# Nanobody mutations at the surface of an exonuclease domain-containing protein

Target, an exonuclease domain-containing protein (possibly a single domain of it): MIVADIEATGLDPKKHSILSIGAVELEHPERQFYGECRMWEGASIMSDALEVNGFTRQECTDPKKHSLEELMQLFLHWINQCEEKTLAGHNVSFDRDFMNDSFARAHIGWHFPYRTLDLHTMAYMDATKRSIAIPHKNERTDLSLDAILSYLGLPEEPKPHIGINGAKYEAEAFSRLLYGKNLLPEFEKYPINHPE

Starting binder, a 118-residue nanobody: QVQLQESGGGLVQAGGSLRLSCAASGTTSSIQYTGWYRQAPGKEREFVATIFNDGDTLYADSVKGRFTISRDNAKNTVYLQMNSLKPEDTAVYYCAVDNIDSASSPYWGQGTQVTVSS

Predicted complex (target, then binder):
Amino acid sequence: MIVADIEATGLDPKKHSILSIGAVELEHPERQFYGECRMWEGASIMSDALEVNGFTRQECTDPKKHSLEELMQLFLHWINQCEEKTLAGHNVSFDRDFMNDSFARAHIGWHFPYRTLDLHTMAYMDATKRSIAIPHKNERTDLSLDAILSYLGLPEEPKPHIGINGAKYEAEAFSRLLYGKNLLPEFEKYPINHPE
Amino acid sequence: QVQLQESGGGLVQAGGSLRLSCAASGTTSSIQYTGWYRQAPGKEREFVATIFNDGDTLYADSVKGRFTISRDNAKNTVYLQMNSLKPEDTAVYYCAVDNIDSASSPYWGQGTQVTVSS
């Protein structure tokens, strides 16, 4: 299971670019990836996206950063070292669509399969089985990453959102939901609230 | 922080060889991979080679079979052995280090000039 989290210049992979990729292999949590790139030529920036992720407009075009092709080659090498390549994360279809578009832009003949493991779905199932109320907003579920982390007795993700931190917090949450176990050393101090 | 010191550039005739060195110091424990890149005047920077912490290597197609990346862990130094050099290999060569814990761009060396005369 590859738990991945991206930061991007917006919400549409056809218009916006990846800026960073963070990933953790759940079965081997010491196997971690982090990389940043400048946006691909012709990509757009949504102003609200940069406020959330903390990247500056200058960083989005910084020639000192990797190109998108360089980042995707490095990430593919890391993926190929992983034993199990099912993509996972919070709202992970967003990350999949951006990463698969980016592989294609980089002229890489590989992509993630469409099947994913979504942390939102797992948290929904766990809360439902325990008869715990699921938060709603605007007639839909409101299980943000921070809401799921709080549900598990974990701290909120630090700001600004660095890609590796998001992947680490999501991987810890997956381990606690799937196995009732701590995964990463930095989370050992937080009690397990959802044993098997 | 990581500090990088590159050396080994110079002038060489076509068909010749050079060995570039990239010595890393400072906080080197979080390095994921080290790479060589090059930039010719008026062109974009291009990827040359990468060595990963597990020793695996990746090369640009333009240098496969001619260039070899290697690492001496005792010296925290990455090498680029460049053989069968061509005039189109003329560029400033940069070492870059990617850190797992960095919230910023790769750390770059200052660059070393390689000039291949015909």
């Amino acid at each position: 299971m590859i738990v991945a989290d991206i930061e991007a210049t917006g919400l549409d992979p056809k218009k916006h670019s990846i800026l960073s990729i963070g990933a953790v292999e759940l079965e081997h949590p010491e196997r971690q990836f982090y990389g940043e790139c400048r946006m691909w030529e012709g990509a757009s920036i949504m102003s609200d996206a940069l406020e959330v992720n903390g990247f500056t407009r200058q960083e989005c075009t910084d020639p000192k950063k990797h190109s998108l092709e360089e980042l995707m080659q490095l990430f593919l090498h890391w993926i190929n070292q992983c034993e199990e390549k099912t993509l996972a994360g919070h709202n992970v279809s967003f990350d999949r669509d951006f990463m698969n578009d980016s592989f294609a832009r980089a002229h890489i003949g590989w992509h993630f399969p469409y099947r994913t493991l979504d942390l939102h779905t797992m948290a929904y199932m766990d809360a439902t089985k325990r008869s715990i109320a699921i938060p709603h907003k605007n007639e839909r579920t409101d299980l943000s990453l921070d809401a799921i982390l709080s549900y598990l007795g974990l701290p909120e993700e630090p700001k600004p959102h660095i890609g590796i931190n998001g992947a680490k917090y999501e991987a810890e949450a997956f381990s606690r939901l799937l196995y009732g176990k701590n995964l990463l050393p930095e989370f050992e101090k937080y009690p397990i609230n959802h044993p098997e | 922080q990581v500090q990088l010191q590159e050396s080994g550039g110079g002038l060489v005739q076509a068909g010749g060889s050079l060995r570039l060195s990239c010595a890393a110091s400072g906080t080197t424990s979080s390095i994921q991979y080290t790479g060589w890149y090059r930039q010719a005047p008026g062109k974009e920077r291009e990827f040359v080679a990468t060595i990963f912490n597990d020793g695996d290597t990746l090369y640009a197609d333009s240098v496969k079979g001619r260039f070899t990346i290697s690492r001496d862990n005792a010296k925290n130094t990455v090498y680029l052995q460049m053989n069968s050099l061509k005039p189109e290999d003329t560029a400033v060569y940069y070492c870059a280090v990617d850190n797992i814990d960095s919230a910023s761009s790769p750390y770059w060396g200052q660059g070393t000039q390689v000039t291949v005369s015909s």

The site comprised a target strand (Q32 to E36), a loop (P63 to H66), a helical face bearing E70, L74, H77 and Q81, and nearby I164. The binder's CDR1 met the strand, CDR2 the helix, and CDR3 both strand and loop, while framework residues reached the loop and E70. Numbering is sequential along each chain and follows no antibody scheme.

All structures and binding effects described here were computed, and none is an experimental measurement. Each variant was built on, and compared with, the best design up to that point, called the current lead.

## 1. S104→N

Binder S104, in CDR3, had no lasting contact with the target. The S104→N variant was predicted to be a better binder than the starting design and became the current lead. The asparagine found no stable partner either, so the contacts did not explain the gain.

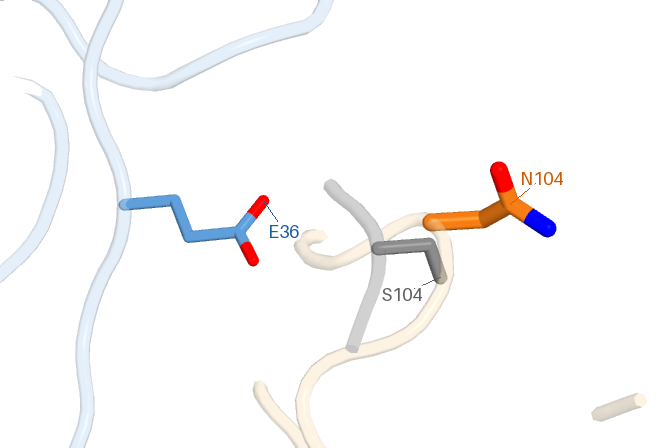
S104→N near target E36, with the old side chain in gray, the new one in orange and target residues in blue. The close-ups each come from a single predicted structure, whose polar contacts are dashed; a bond that most other predictions lack is treated as absent in the text.

## 2. D101→N

Binder D101, also in CDR3, made no persistent target contact. With D101→N, the binder was modelled to hold the target more loosely, and the aspartate was kept. N101 remained unengaged, but binder Y33 lost its packing against target F33 and its hydrogen bond to the target Y34 backbone. The aspartate may have helped indirectly by positioning the binding loops.

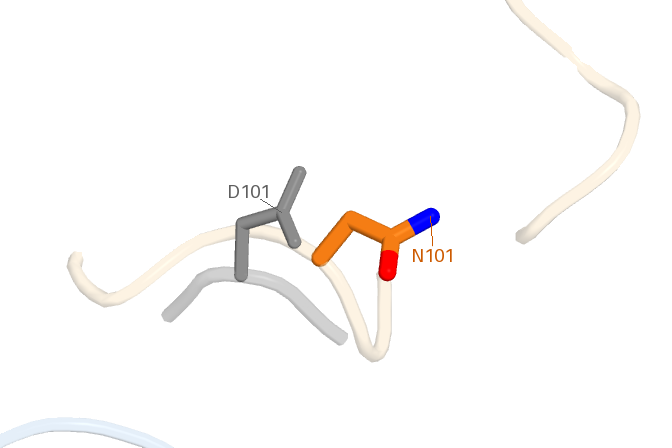
D101→N, with no target residue close enough to be drawn.

## 3. Q32→L

Binder Q32, in CDR1, formed a hydrogen bond with the backbone of target Y34. The Q32→L variant was predicted to lose much affinity and was discarded. It could not be placed reliably on the target. A leucine side chain cannot form hydrogen bonds, so the mutation probably removed an anchor to the strand.

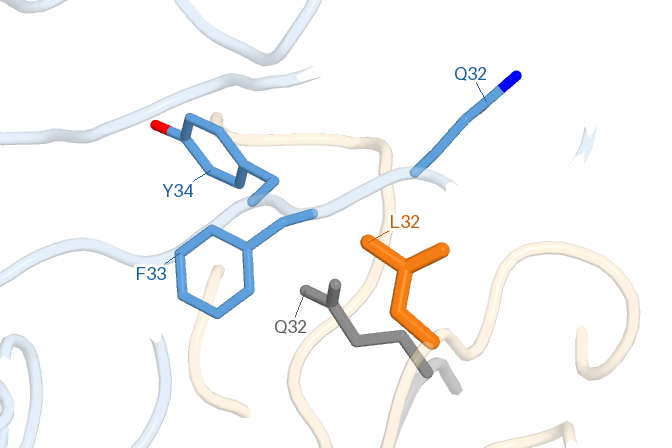
Q32→L beside target Q32, F33 and Y34.

## 4. P106→L

Binder P106, in CDR3, rested against target K65 and H66. The P106→L variant was a far worse predicted binder than the current lead, and proline stayed. No dependable binding geometry emerged, leaving no contacts to interpret. Leucine is larger and restrains the backbone less, a change that this version of the binder apparently did not accommodate.

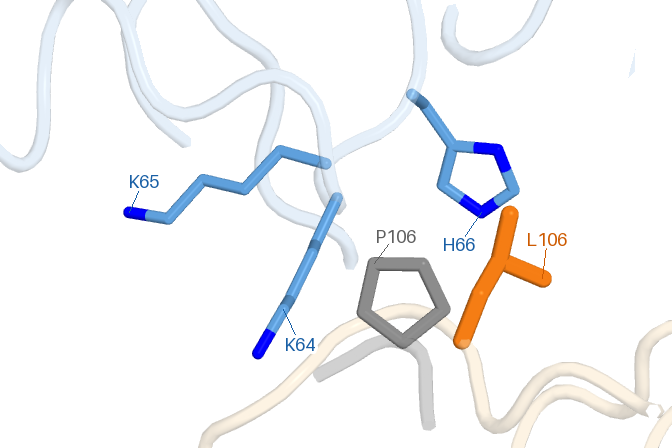
P106→L beside target K64, K65 and H66.

## 5. D56→S and D98→N

Binder D56, in CDR2, grazed target H77 and Q81, while D98, in CDR3, lay against target H66 and hydrogen-bonded to it. With both D56→S and D98→N, the binder was computed to bind far more tightly, and the pair entered the current lead.

S56 formed a hydrogen bond with H77, and N98 retained the bond to H66. Each mutation removed a negative charge while preserving polarity, which may have lowered the cost of shedding water at the interface. This variant alone could not apportion the credit.

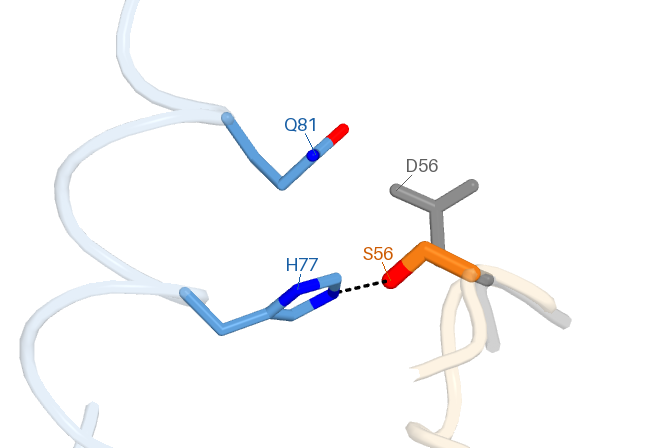
D56→S beside target H77 and Q81.

## 6. N98→I

Binder N98 was hydrogen-bonded to target H66. The N98→I variant was expected to lose considerable affinity and was not retained. Isoleucine leaned on H66 without bonding to it, and binder Y33, F52 and I100 lost their packing against target F33, L74 and Y34, respectively. A branched, nonpolar side chain here seemed to unsettle the wider interface.

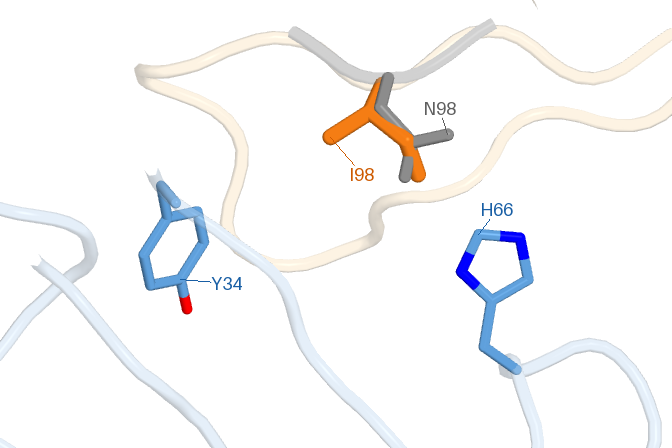
N98→I near target Y34 and H66.

## 7. S105→T

Binder S105, in CDR3, only brushed target E36 and K65. The S105→T variant was predicted to be about as good a binder as the current lead, which stayed unchanged. Threonine settled against target Y34 and E36, suggesting that there was room for its extra methyl group but little to gain from it.

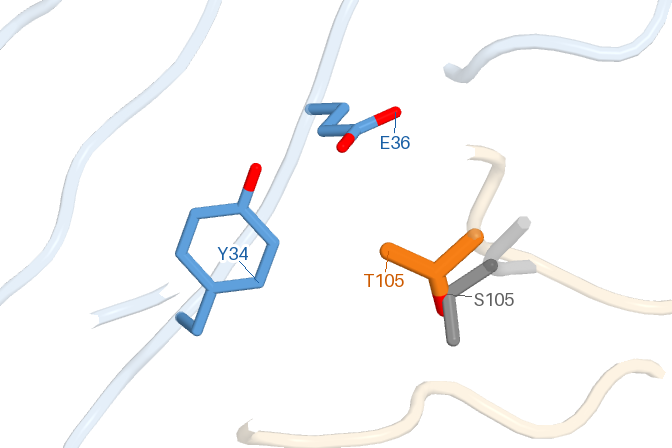
S105→T beside target Y34 and E36.

## 8. S56→R

Binder S56 shared a hydrogen bond with target H77. Carrying S56→R, the binder was modelled to bind far more loosely, so serine was kept. No credible arrangement of the complex was obtained. The long, charged arginine was plausibly too bulky for the space against the helix.

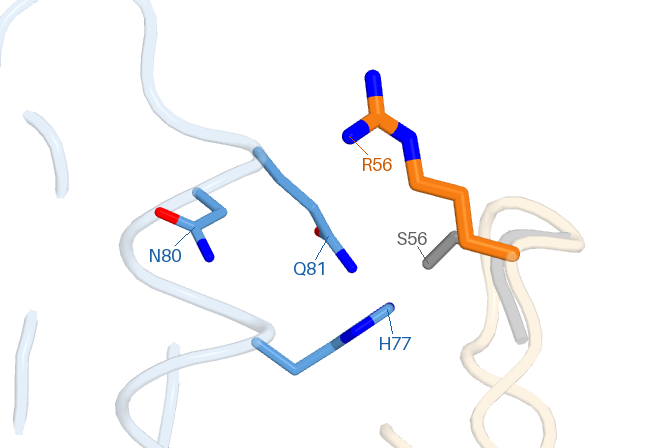
S56→R beside target H77, N80 and Q81.

## 9. N99→R and I100→W

In CDR3, binder N99 skimmed target Y34, and I100 nestled against target Q32, F33, Y34 and I164. The variant combining N99→R and I100→W was predicted to lose affinity, and neither mutation was carried forward.

R99 stayed marginal. W100 retained Q32, F33 and I164 but lost Y34, while binder P106 gained contact with target K65. The broad indole may have fitted less well than isoleucine, although the arginine could equally have been responsible.

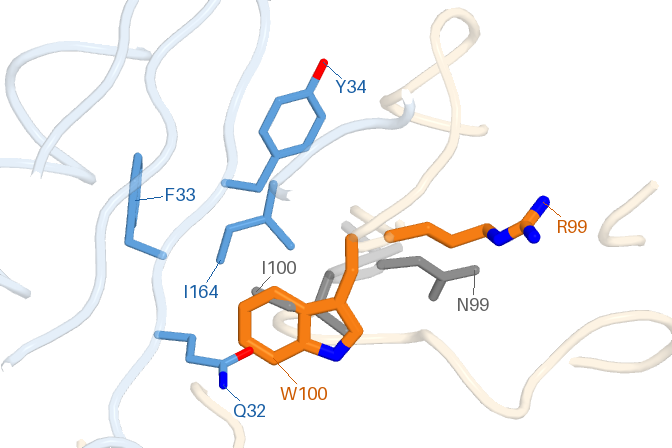
N99→R and I100→W near target Q32, F33, Y34 and I164.

## 10. S56→D

S56→D restored the starting residue in place of the binder serine bonded to target H77. This variant was a far worse computed binder than the current lead and was set aside.

The aspartate lay against target Q81 and hydrogen-bonded there instead, while binder F52 and I100 lost their packing with target L74 and Y34. Because N98 remained, the comparison isolated the value of serine at 56, which probably helped to seat CDR2 on the helix.

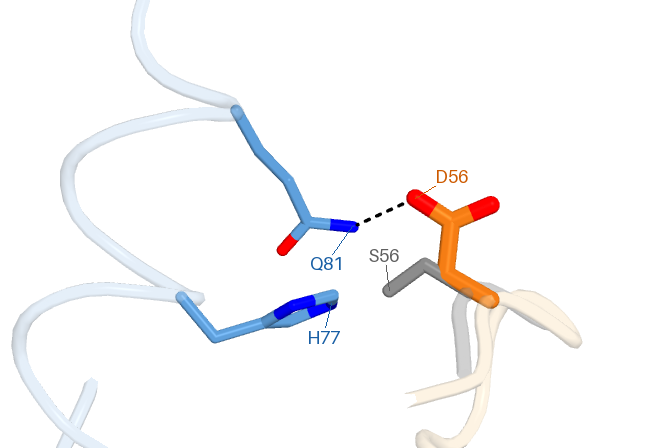
S56→D beside target H77 and Q81.

## 11. S105→K

S105→K replaced the binder serine that lightly touched target E36 and K65. The resulting binder was predicted to bind much more loosely and was dropped.

K105 formed a salt bridge with target D62 and lay along K65. However, binder N98 lost its hydrogen bond to target H66, and binder Y33 left target F33 and the Y34 backbone to bond with H66. The salt bridge may have been outweighed by this rearrangement or by repulsion from the target loop's lysines.

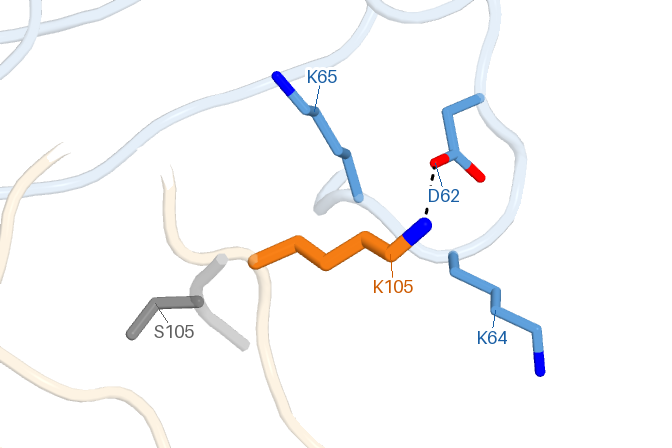
S105→K near target D62, K64 and K65.

## 12. N98→E

N98→E altered the binder amide that bonded to target H66. The variant was expected to suffer a large loss of affinity, and asparagine remained. Glutamate still hydrogen-bonded to H66, so the contacts alone did not account for the result. Its extra length or its negative charge, near target E36, may have been unfavorable.

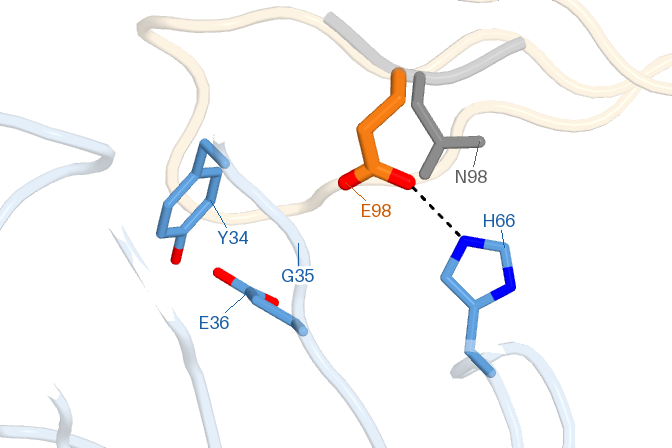
N98→E near target Y34, G35, E36 and H66.

## 13. A103→T and S105→E

In CDR3, binder A103 made a backbone hydrogen bond to target K65, and S105 sat at the fringe of E36 and K65. The variant with A103→T and S105→E was predicted to bind about as well as the current lead and was not adopted.

T103 rested on target I162, and E105 made a backbone hydrogen bond to E36. Binder D101 gained a salt bridge with target K168, and P106 gained contact with K65. These additions may merely have offset the loss of the A103 bond.

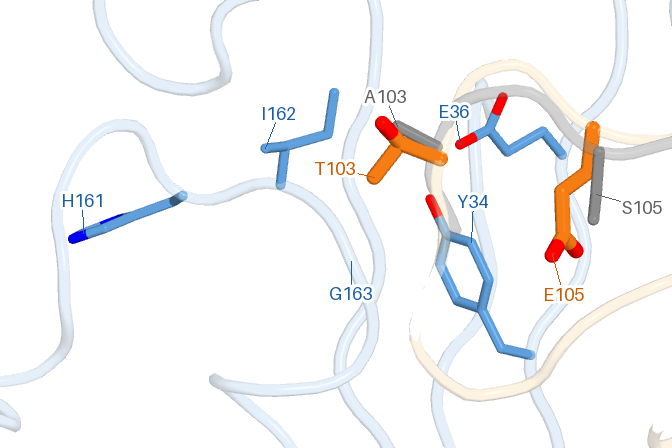
A103→T and S105→E near target Y34, E36 and I162.

## 14. N98→Q

N98→Q lengthened the binder side chain bonded to target H66 by one methylene. With this mutation, the binder was modelled to bind more loosely, and the current lead stood.

Q98 lay against target Y34 and gave up H66. Binder Y33 bonded to H66 instead, losing target F33 and the Y34 backbone. Since the amide was preserved, length appeared to matter. The milder penalty than with glutamate suggested that charge mattered too.

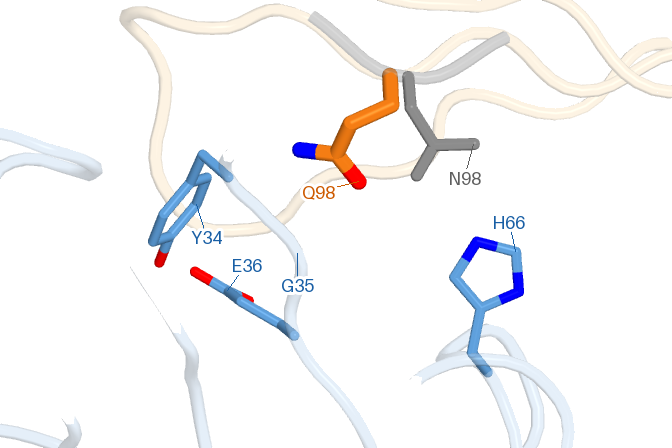
N98→Q near target Y34, G35, E36 and H66.

## 15. S56→A and T57→L

In CDR2, binder S56 hydrogen-bonded to target H77, which T57 scarcely reached. The variant with S56→A and T57→L was predicted to lose much affinity, and both mutations were rejected.

A56 touched target Q81, L57 had no consistent partner, and binder F52 lost its packing with target L74. Removing the serine hydroxyl was a plausible cause, in keeping with the other substitutions at 56, but an effect of L57 could not be excluded.

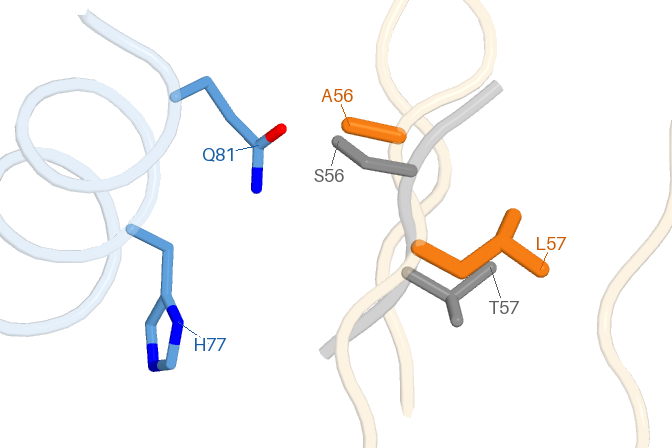
S56→A and T57→L near target H77 and Q81.

## 16. P106→L

Binder P106 lay against target H66, and P106→L was now tested in a binder carrying S56 and N98. The variant was a better predicted binder than the current lead and replaced it.

L106 contacted both target K65 and H66. Binder N98 gained a hydrogen bond to the target Y34 backbone, and N104 gained one to target E59. Binder Y33 exchanged F33 and the Y34 backbone for a bond to H66, which binder Y37 no longer touched. The same mutation had fared far worse in variant 4, so S56, N98 or both presumably allowed the interface to accommodate leucine.

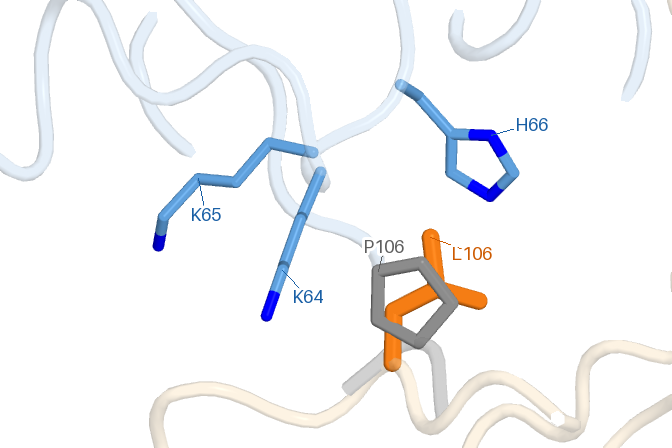
P106→L beside target K64, K65 and H66.

## The resulting design and the target's preferences

The best design carried D56→S, D98→N, S104→N and P106→L. It was predicted to bind far better than the starting nanobody, with a confidently modelled interface.

Final sequence: QVQLQESGGGLVQAGGSLRLSCAASGTTSSIQYTGWYRQAPGKEREFVATIFNDGSTLYADSVKGRFTISRDNAKNTVYLQMNSLKPEDTAVYYCAVNNIDSANSLYWGQGTQVTVSS

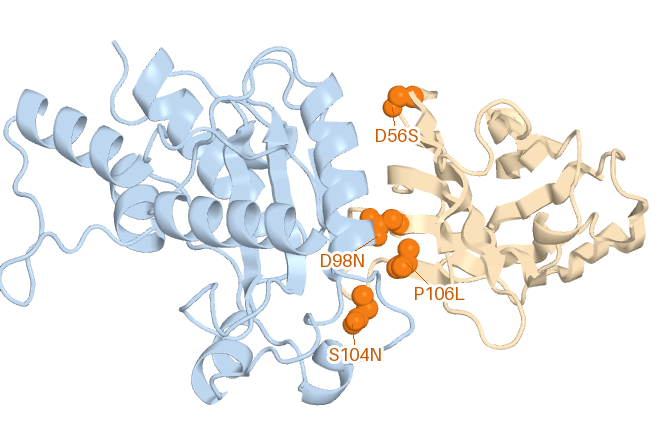
The final complex, with the target in pale blue, the binder in pale orange and side chains that differ from the start as orange spheres.

Along the target strand, the predictions favored neutral amides able to bond to exposed backbone. Binder Q32 and N98 both reached the Y34 backbone in the final model, beside the aliphatic I100, which covered target Q32, F33 and I164. On the helix, they favored a small hydroxyl at binder position 56 for target H77, alongside nonpolar contacts from binder Y33, T50, F52 and L58 over L74 and H77.

Around the target loop, they favored asparagine at binder position 104, which ultimately bonded to target E36, E59 and K65, and leucine at 106, though only once S56 and N98 were present. Framework R45 and W108, never varied, bonded to that loop's backbone, and R45 also formed a salt bridge with target E70.

The predictions disfavored leucine at binder position 32, aspartate or arginine at 56, longer or nonpolar residues at 98, asparagine at 101 and lysine at 105. The paired changes at 56 and 57 and at 99 and 100 were also unfavorable. Added contacts, even salt bridges, did not guarantee better predicted binding, and a mutation's value could depend on the residues already in place.